# A nanobody against a DUF3887 domain-containing protein

The starting design is a nanobody that sits across a strand region and a neighboring helix of its target, a DUF3887 domain-containing protein from Enterobacterales.

Target sequence: MRKIIKGMLVVSLFATATSAFAVGDPDANFAKTDCNSPKVRAMLIESYNDLLKSQNAEFTAIDAYDQKTVKGGLNVLTCYGTYEFSDGDKLAVTYKLYKNSLGQFINFFEPDE

Starting nanobody: EVQLVESGGGVVQPGGSLRLSCAASGFTFSLYAMYWYRQAAGIERELIARIFSSGSTYYVDSVKGRFTISRDNSENTMYLQMNSLRAEDTGLYYCAKYGLIPGSVLKELIWGQGTLVTVSS

In silico complex, binder last:
Amino acid sequence: MRKIIKGMLVVSLFATATSAFAVGDPDANFAKTDCNSPKVRAMLIESYNDLLKSQNAEFTAIDAYDQKTVKGGLNVLTCYGTYEFSDGDKLAVTYKLYKNSLGQFINFFEPDE
Amino acid sequence: EVQLVESGGGVVQPGGSLRLSCAASGFTFSLYAMYWYRQAAGIERELIARIFSSGSTYYVDSVKGRFTISRDNSENTMYLQMNSLRAEDTGLYYCAKYGLIPGSVLKELIWGQGTLVTVSS
């Protein structure tokens, strides 16, 4: 039998303790970001799968490759490249990361049809 | 616009062979998995074979060893070679692919019009 200790799970949520005084997310500069680096490709796959899961999709992204850095700068990143999916399709997808007017980072995926 | 046009259906005796074709247009064919479904009278369409963009294939047990799915990306065409045909293979045969639901990352199947295969003595 697996038990969940409520106190221990609540402690893991303290990672956001500084948000009480901050408006928006801290600045990030993507001017030197390589969208095709393993770290960025892994983030793209994870982020796409978070989106698919939130919409109850029955397929997953299993790879993201040949990624071009279309735009990178202060609080902006645009990647474009190929994603492979568990259903055997491949699609070119534009990824955009930017801040809204409240300073919160928004990410957005636009698959080519 | 995506178009899928099946051809090659007809009347054949048990034990015979047919080759179906699916001509595709309106999308980058080589990037997509392609599917063959069939529909017997009074029954929902059933998947019978699929071929991934990689060329990897899958068959349901009832056609395995008798049917062969293939694709020619240079001609934007998928094929189904059907050998050792049986009466229970009679039905309307559709090719299909997933397409994106507008404004979404989710997908829905897009169908051709179908081609009729009749296996009778």
């Amino acid at each position: 039998m697996r038990k969940i200790i409520k106190g221990m799970l609540v402690v893991s949520l303290f990672a956001t303790a500084t948000s009480a005084f901050a408006v928006g997310d801290p600045d990030a500069n993507f001017a030197k970001t390589d969208c095709n680096s393993p770290k960025v490709r892994a983030m793209l796959i994870e982020s796409y799968n978070d989106l698919l899961k939130s919409q109850n999709a029955e397929f997953t992204a299993i790879d993201a490759y040949d990624q071009k850095t279309v735009k990178g700068g202060l609080n902006v990143l645009t990647c474009y490249g190929t994603y492979e999916f568990s259903d055997g399709d491949k699609l070119a997808v534009t990824y955009k990361l930017y801040k809204n007017s409240l300073g919160q980072f928004i990410n957005f995926f636009e698959p080519d049809e | 616009e995506v178009q899928l046009v099946e051809s090659g259906g007809g009347v054949v005796q048990p034990g015979g062979s047919l080759r179906l074709s699916c001509a595709a247009s309106g999308f980058t064919f080589s990037l997509y998995a392609m599917y063959w479904y069939r529909q017997a009278a009074g029954i929902e369409r059933e998947l019978i074979a699929r071929i991934f963009s990689s060329g990897s294939t899958y068959y349901v047990d009832s056609v395995k060893g008798r049917f062969t799915i293939s694709r020619d990306n240079s001609e934007n065409t998928m094929y189904l070679q059907m050998n050792s045909l049986r009466a229970e293979d009679t039905g309307l045969y559709y090719c299909a692919k997933y397409g994106l639901i507008p404004g979404s990352v989710l997908k829905e199947l897009i169908w051709g019009q179908g081609t009729l295969v009749t296996v009778s003595s």

Numbering is sequential along each chain and follows no antibody scheme. All structures and outcomes here come from computational prediction of the interface, with nothing measured.

The binder's first two recognition loops, CDR1 and CDR2, gather around the target segment from Asp87 to Leu91, hydrogen bonding largely through backbone atoms. In CDR3, Val105 and Leu106 lie against the target's helix, Leu100 reaches target Pro111 and Glu113, and Lys107 pairs with target Asp87 and Asp89. Each mutant is compared with its parent, the best design up to that point.

## Ser53 to Gly

Binder Ser53, in CDR2, hydrogen bonds to the backbone of target Gly88, partly through its own backbone. With glycine here, predicted binding is reduced, and no reliable pose emerges. Losing the hydroxyl and loosening the loop may both weaken its hold on the strand.

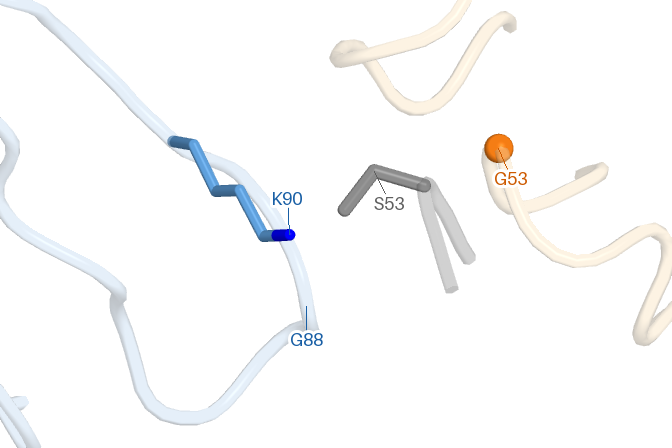
Ser53 to Gly, with the old side chain gray, the new residue orange, and target Gly88 and Lys90 blue. Dashes in these pictures mark polar contacts in a single prediction; only those that persist from model to model count as bonds in the text.

## Ala33 to Leu

In CDR1, Ala33 rests against target Gly88 and makes a backbone hydrogen bond to Asp89. Leucine is predicted to be strongly deleterious. The model cannot place this mutant with confidence, perhaps because so close an approach to the target backbone leaves room for little more than a methyl group.

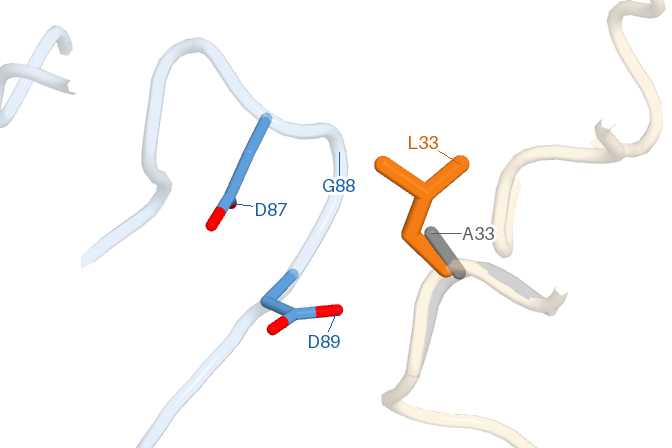
Ala33 to Leu, overlaid on the parent's pose, with target Asp87, Gly88 and Asp89.

## Leu106 to Gln

Binder Leu106 lies against Gln55 of the target helix and Ala57 of the following loop. The glutamine mutant is much less likely to bind, by the model, and its position is uncertain. A polar amide is probably a poor substitute where leucine covers a methyl group and the carbons of a neighboring side chain.

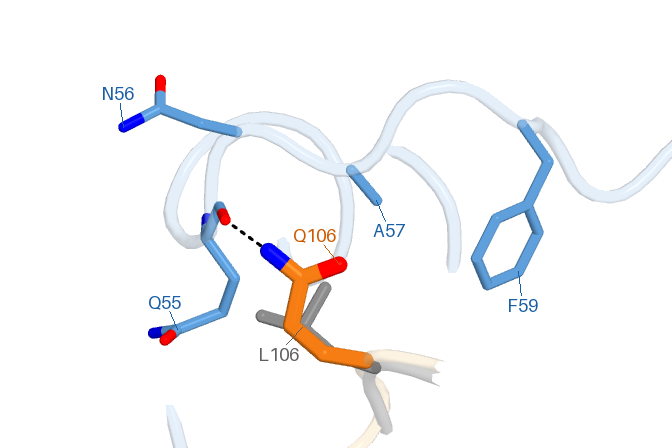
Leu106 to Gln beside target Gln55, Asn56, Ala57 and Phe59.

## Phe52 to Arg

The ring of binder Phe52 covers target Asp87 and Gly88. Arginine is disfavored by the calculation, which finds no dependable arrangement for the complex. Despite the nearby negative charge, this patch may be better served by a flat ring than by a flexible cation.

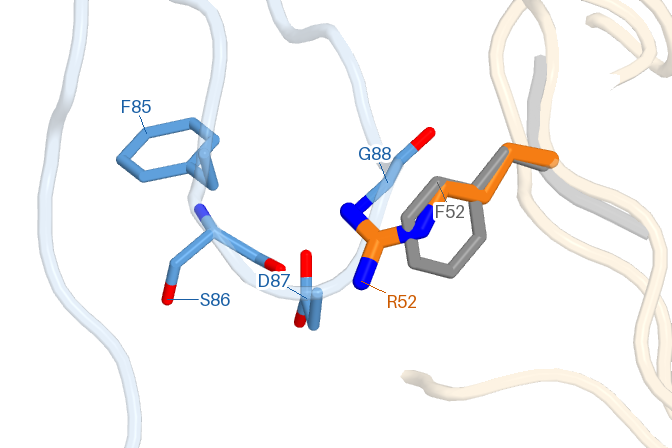
Phe52 to Arg, overlaid on the parent's pose, with target Phe85 through Gly88.

## Lys107 to Arg

Binder Lys107 leans on target Phe59 and forms salt bridges with Asp87 and Asp89. The change to arginine is predicted to destabilize the complex severely. There are no trustworthy new contacts to inspect, but since the charge is retained, the broader guanidinium group presumably fits poorly where lysine's compact tip sits.

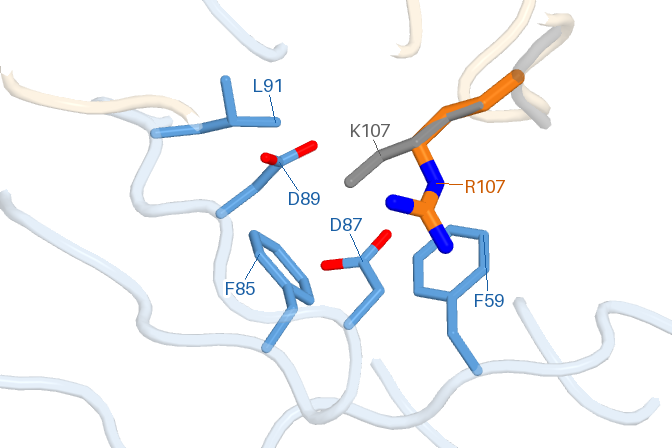
Lys107 to Arg, overlaid on the parent's pose, with target Phe59, Asp87 and Asp89.

## Phe52 to His

This change puts a smaller, more polar ring where binder Phe52 meets target Asp87 and Gly88. Predicted binding is reduced, and the pose is unresolved. Taken with the arginine mutant, this suggests that a broad nonpolar face matters here and that aromatic character alone is insufficient.

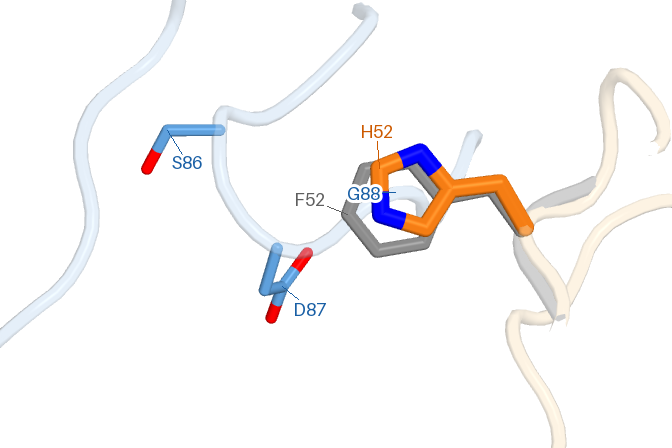
Phe52 to His, overlaid on the parent's pose, with target Ser86, Asp87 and Gly88.

## Leu31 to Lys

Leu31 of CDR1 touches target Lys90, and their backbones are hydrogen bonded. The calculation strongly disfavors lysine at this position and yields no convincing complex. Repulsion between the new positive charge and target Lys90 is a plausible cause.

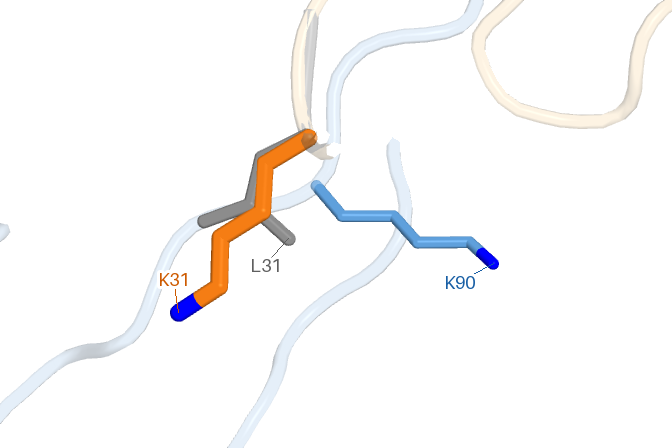
Leu31 to Lys, overlaid on the parent's pose, with target Lys90.

## Leu106 to Ser

Serine shortens the side chain with which binder Leu106 contacts target Gln55 and Ala57. Predicted binding is greatly reduced, leaving no clear docking geometry. Both a long and a short polar residue fare badly here, which points to a need for nonpolar bulk.

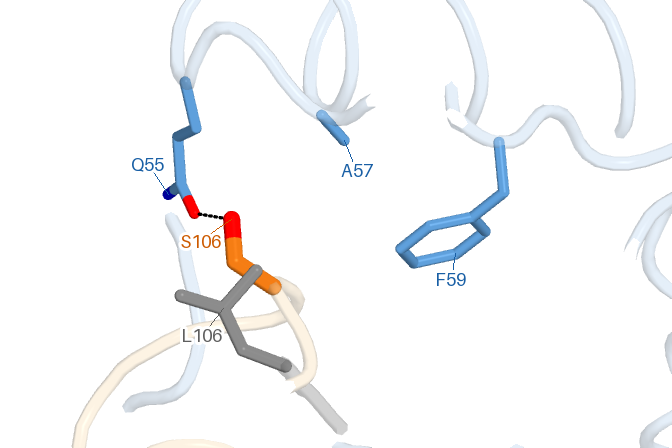
Leu106 to Ser beside target Gln55, Ala57 and Phe59.

## Ser53 to Thr

Threonine keeps the hydroxyl of binder Ser53, the hydrogen-bonding partner of target Gly88, and adds a methyl group. The change is predicted to be highly deleterious. No firm pose is available, but the branch may crowd the approach to the target backbone. Serine seems to offer the hydroxyl that glycine lacks without threonine's bulk.

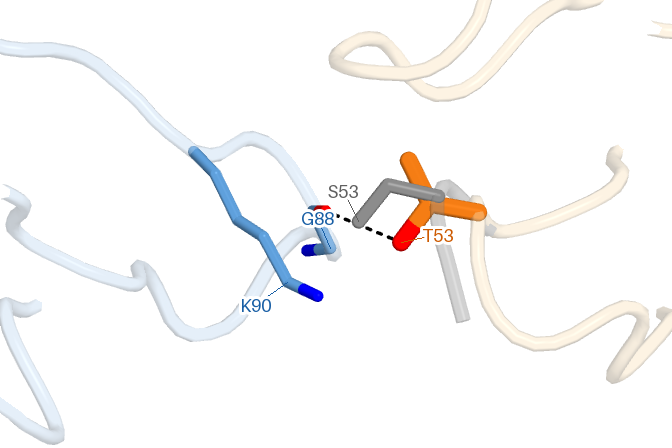
Ser53 to Thr beside target Gly88 and Lys90.

## Tyr32 to His

Tyr32 of CDR1 lies against target Asp89 and Leu91. Histidine is predicted to be beneficial, and this mutant becomes the parent.

His32 only grazes target Gly88, Asp89 and Leu91, while binder Leu100 gains contact with Leu91. The benefit may therefore be indirect, with the smaller ring letting an aliphatic CDR3 side chain settle onto a nonpolar target residue.

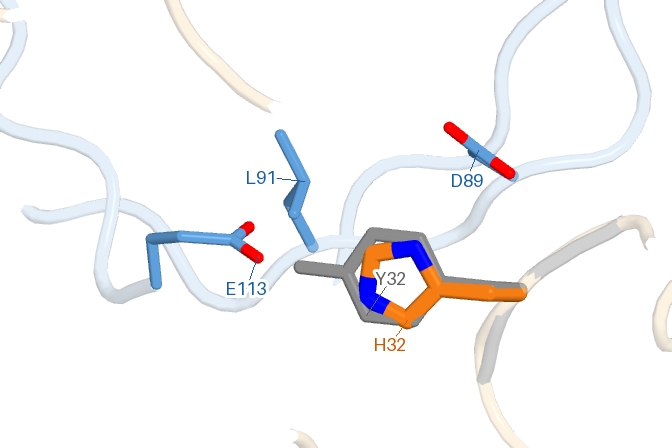
Tyr32 to His, with the earlier binder overlaid on the new pose, near target Asp89, Leu91 and Glu113.

## Leu31 to Asn

Asparagine puts an amide of similar size in place of binder Leu31, which contacts target Lys90 and bonds to its backbone. Predicted binding is greatly improved, so Asn31 joins His32 in the parent.

Asn31 keeps the same interactions with Lys90, and binder Leu100 gains a backbone hydrogen bond to target Glu113. A neutral polar group may suit the surroundings of a lysine better than a hydrocarbon or another positive charge does, although the local contacts do not explain the size of the gain.

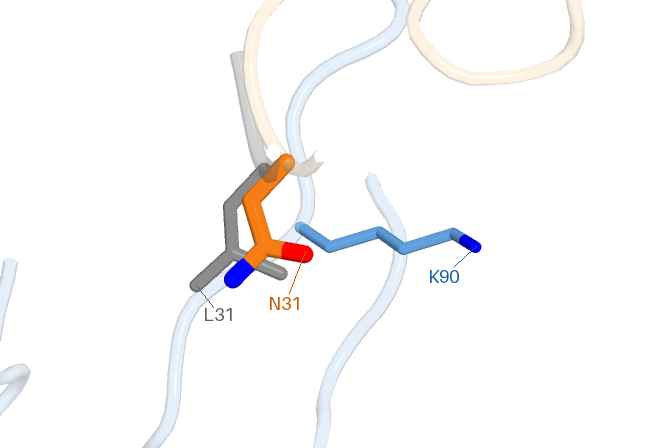
Leu31 to Asn beside target Lys90.

## Asn31 to Ser

Serine trims the binder's new Asn31, which rests on target Lys90 and shares a backbone hydrogen bond with it. This mutant is less likely to bind than its parent, by the model. That bond survives, but the packing against Lys90 disappears, as does the bond from binder Leu100 to target Glu113. Polarity apparently needs to come with enough reach.

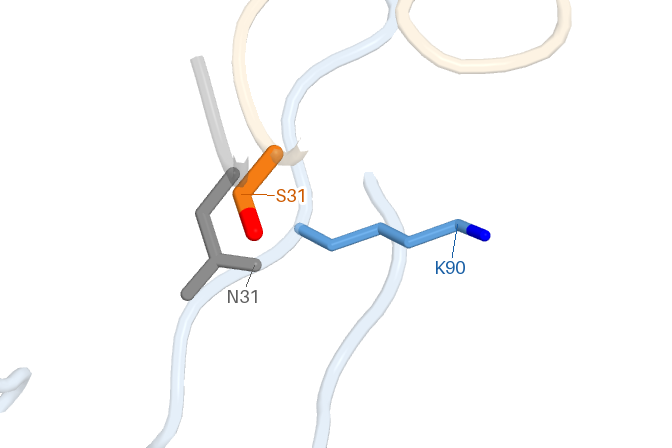
Asn31 to Ser beside target Lys90.

## Leu100 to Ile

In the parent, binder Leu100 contacts target Leu91, Pro111 and Glu113, with a backbone hydrogen bond to the last. Its isomer isoleucine is predicted to destabilize the complex. Ile100 touches the same residues, but the hydrogen bond is lost, along with the parent's salt bridge from binder Lys97 to target Glu113. Branching nearer the backbone may shift the loop enough to disturb these polar links.

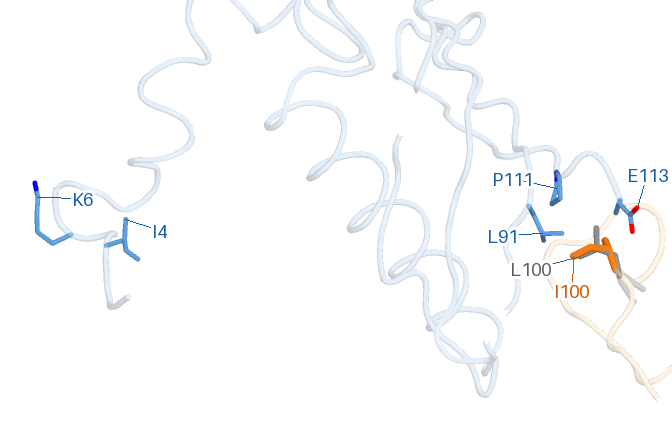
Leu100 to Ile among target residues including Leu91, Pro111 and Glu113.

## Lys107 to Val

Valine removes the length and charge with which binder Lys107 meets target Phe59, Asp87 and Asp89. The mutant is heavily disfavored by the calculation and cannot be positioned reliably. Valine can form no salt bridges, and with the arginine result this implies that both charge and shape matter.

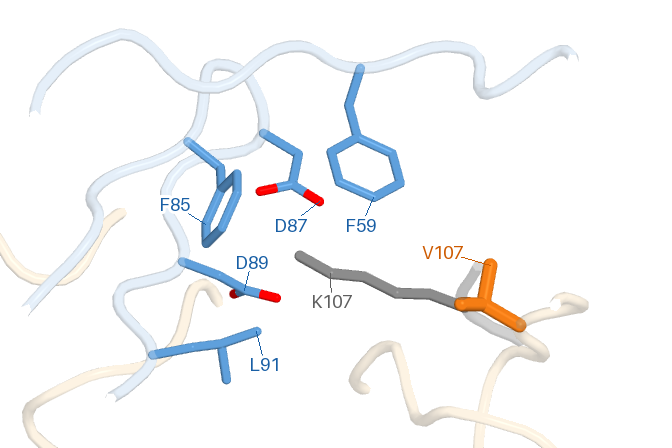
Lys107 to Val, overlaid on the parent's pose, with target Phe59, Asp87 and Asp89.

## Leu100 to Glu

Here a carboxylate enters the site where binder Leu100 touches target Leu91, Pro111 and Glu113. Predicted binding is sharply reduced, with no credible pose. Burying a charge against leucine and proline is likely to be costly, especially next to the target's own glutamate.

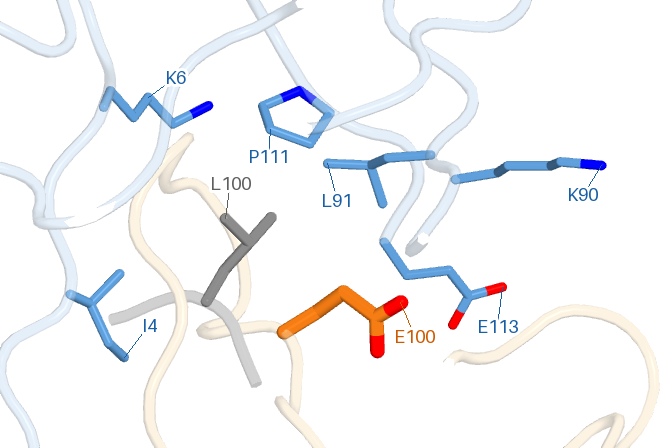
Leu100 to Glu among target residues including Leu91, Pro111 and Glu113.

## Val105 to Ala

Binder Val105 nestles among target Tyr48, Leu51, Leu52 and Pro111. Alanine is predicted to be deleterious.

Of that cluster, Ala105 touches only Leu51. Its backbone and binder Ser104 now hydrogen bond to target Gln55, and binder His32 contacts and hydrogen bonds to target Glu113. However, binder Tyr35 loses its hydrogen bond to the backbone of target Asp87, and binder Lys97 and Leu100 lose their polar links to Glu113. The new bonds seem unable to offset these losses and the poorer hydrophobic fit.

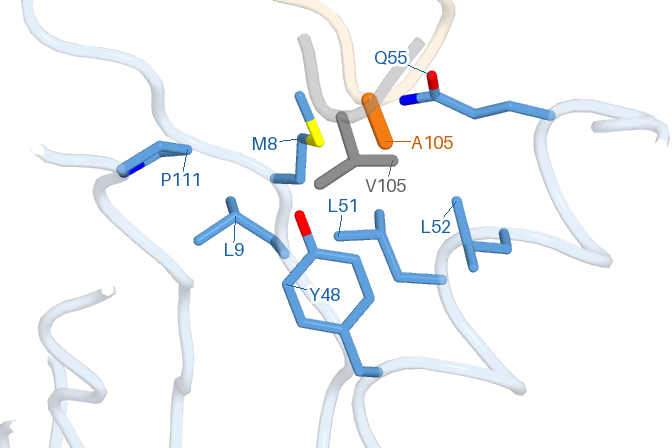
Val105 to Ala with target Tyr48, Leu51, Leu52, Gln55 and Pro111.

## Ala33 to Arg

Arginine brings a long cationic side chain to where binder Ala33 adjoins target Gly88 and bonds to Asp89. By the model, this mutant is far less likely to bind, and its contacts remain undefined. As with leucine, crowding is the likely cause, outweighing any attraction to the target's aspartates.

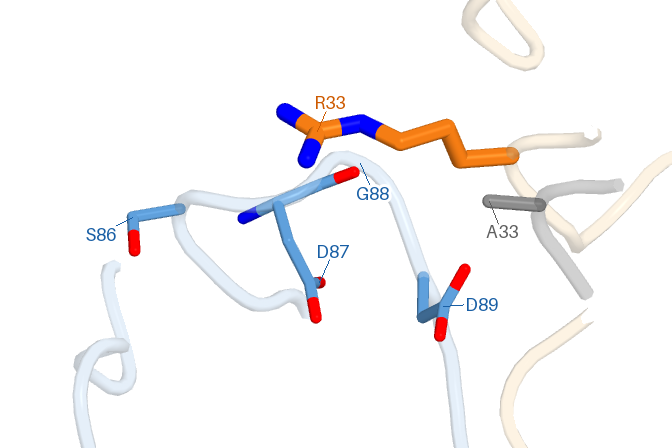
Ala33 to Arg beside target Ser86 through Asp89.

## Ile101 to Ser

Ile101 of CDR3 has no consistent contact with the target. The change to serine is predicted to be strongly destabilizing, and the model settles on no clear pose. Interface contacts do not explain this result. Isoleucine may support the loop shape that presents binder Leu100 and Val105.

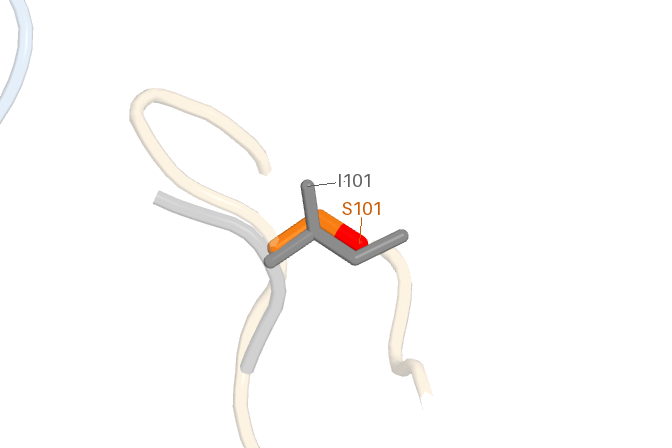
Ile101 to Ser, with no target residue near enough to be drawn.

## Val105 to Gly

Glycine removes the whole side chain that binder Val105 places against target Tyr48, Leu51, Leu52 and Pro111. The calculation strongly disfavors it and leaves the binding geometry in doubt. The decline from valine to alanine to glycine is consistent with a progressive loss of hydrophobic packing, perhaps compounded by a more flexible loop.

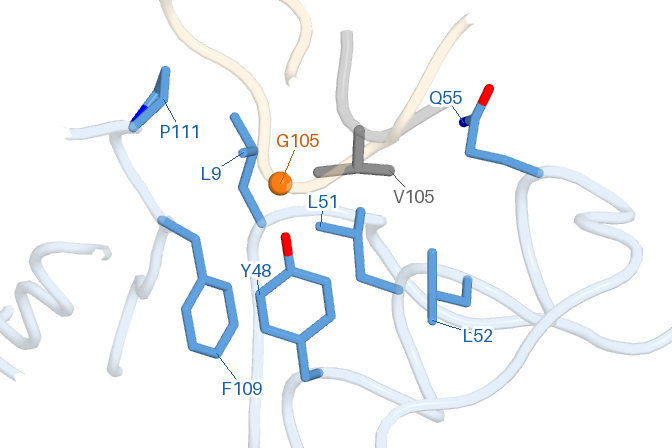
Val105 to Gly with target Tyr48, Leu51, Leu52 and Pro111.

## The final design: Tyr32 to His with Leu31 to Asn

The best design carries Tyr32 to His and Leu31 to Asn. Its predicted binding is much improved over the start, and its interface is modelled with moderate confidence.

Final nanobody: EVQLVESGGGVVQPGGSLRLSCAASGFTFSNHAMYWYRQAAGIERELIARIFSSGSTYYVDSVKGRFTISRDNSENTMYLQMNSLRAEDTGLYYCAKYGLIPGSVLKELIWGQGTLVTVSS

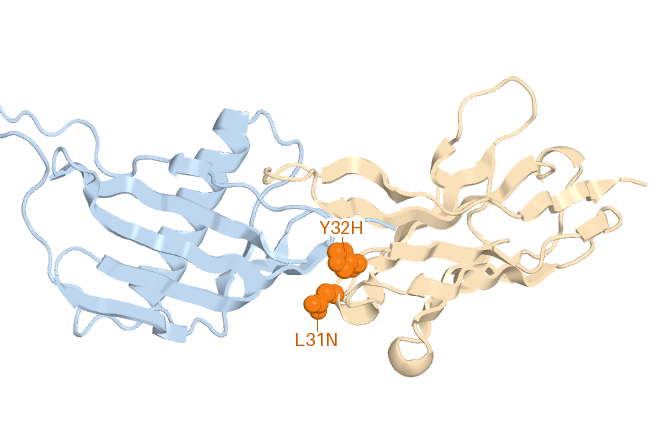
The whole final complex, with the target pale blue, the binder pale orange, and the changed side chains Asn31 and His32 as orange spheres.

## What this target wants from a binder

Along target Asp87 to Leu91, the predictions favor a close backbone approach, with small alanine at binder position 33, unbranched serine at 53 and the nonpolar ring of phenylalanine at 52. They prefer a neutral amide at 31, beside target Lys90, and histidine over tyrosine at 32.

In CDR3, they favor hydrophobic side chains of particular shapes: leucine at 100 against target Leu91 and Pro111, valine at 105 against the helix, and leucine at 106 near its end. Isoleucine at 101 is preferred to serine even without steady target contact. Lysine at 107 supplies the charge that meets target Asp87 and Asp89, and the favored design also links binder Lys97 and the Leu100 backbone to target Glu113.

The predictions argue against bulk at binder position 33, positive charge at 31, negative charge at 100, a smaller residue at 105 and polar residues at 106. Arginine is disfavored at each position tried near the target's aspartates. Even conservative changes, such as serine to threonine, leucine to isoleucine and lysine to arginine, reduce predicted binding, which suggests that this surface selects for shape as much as for chemical class.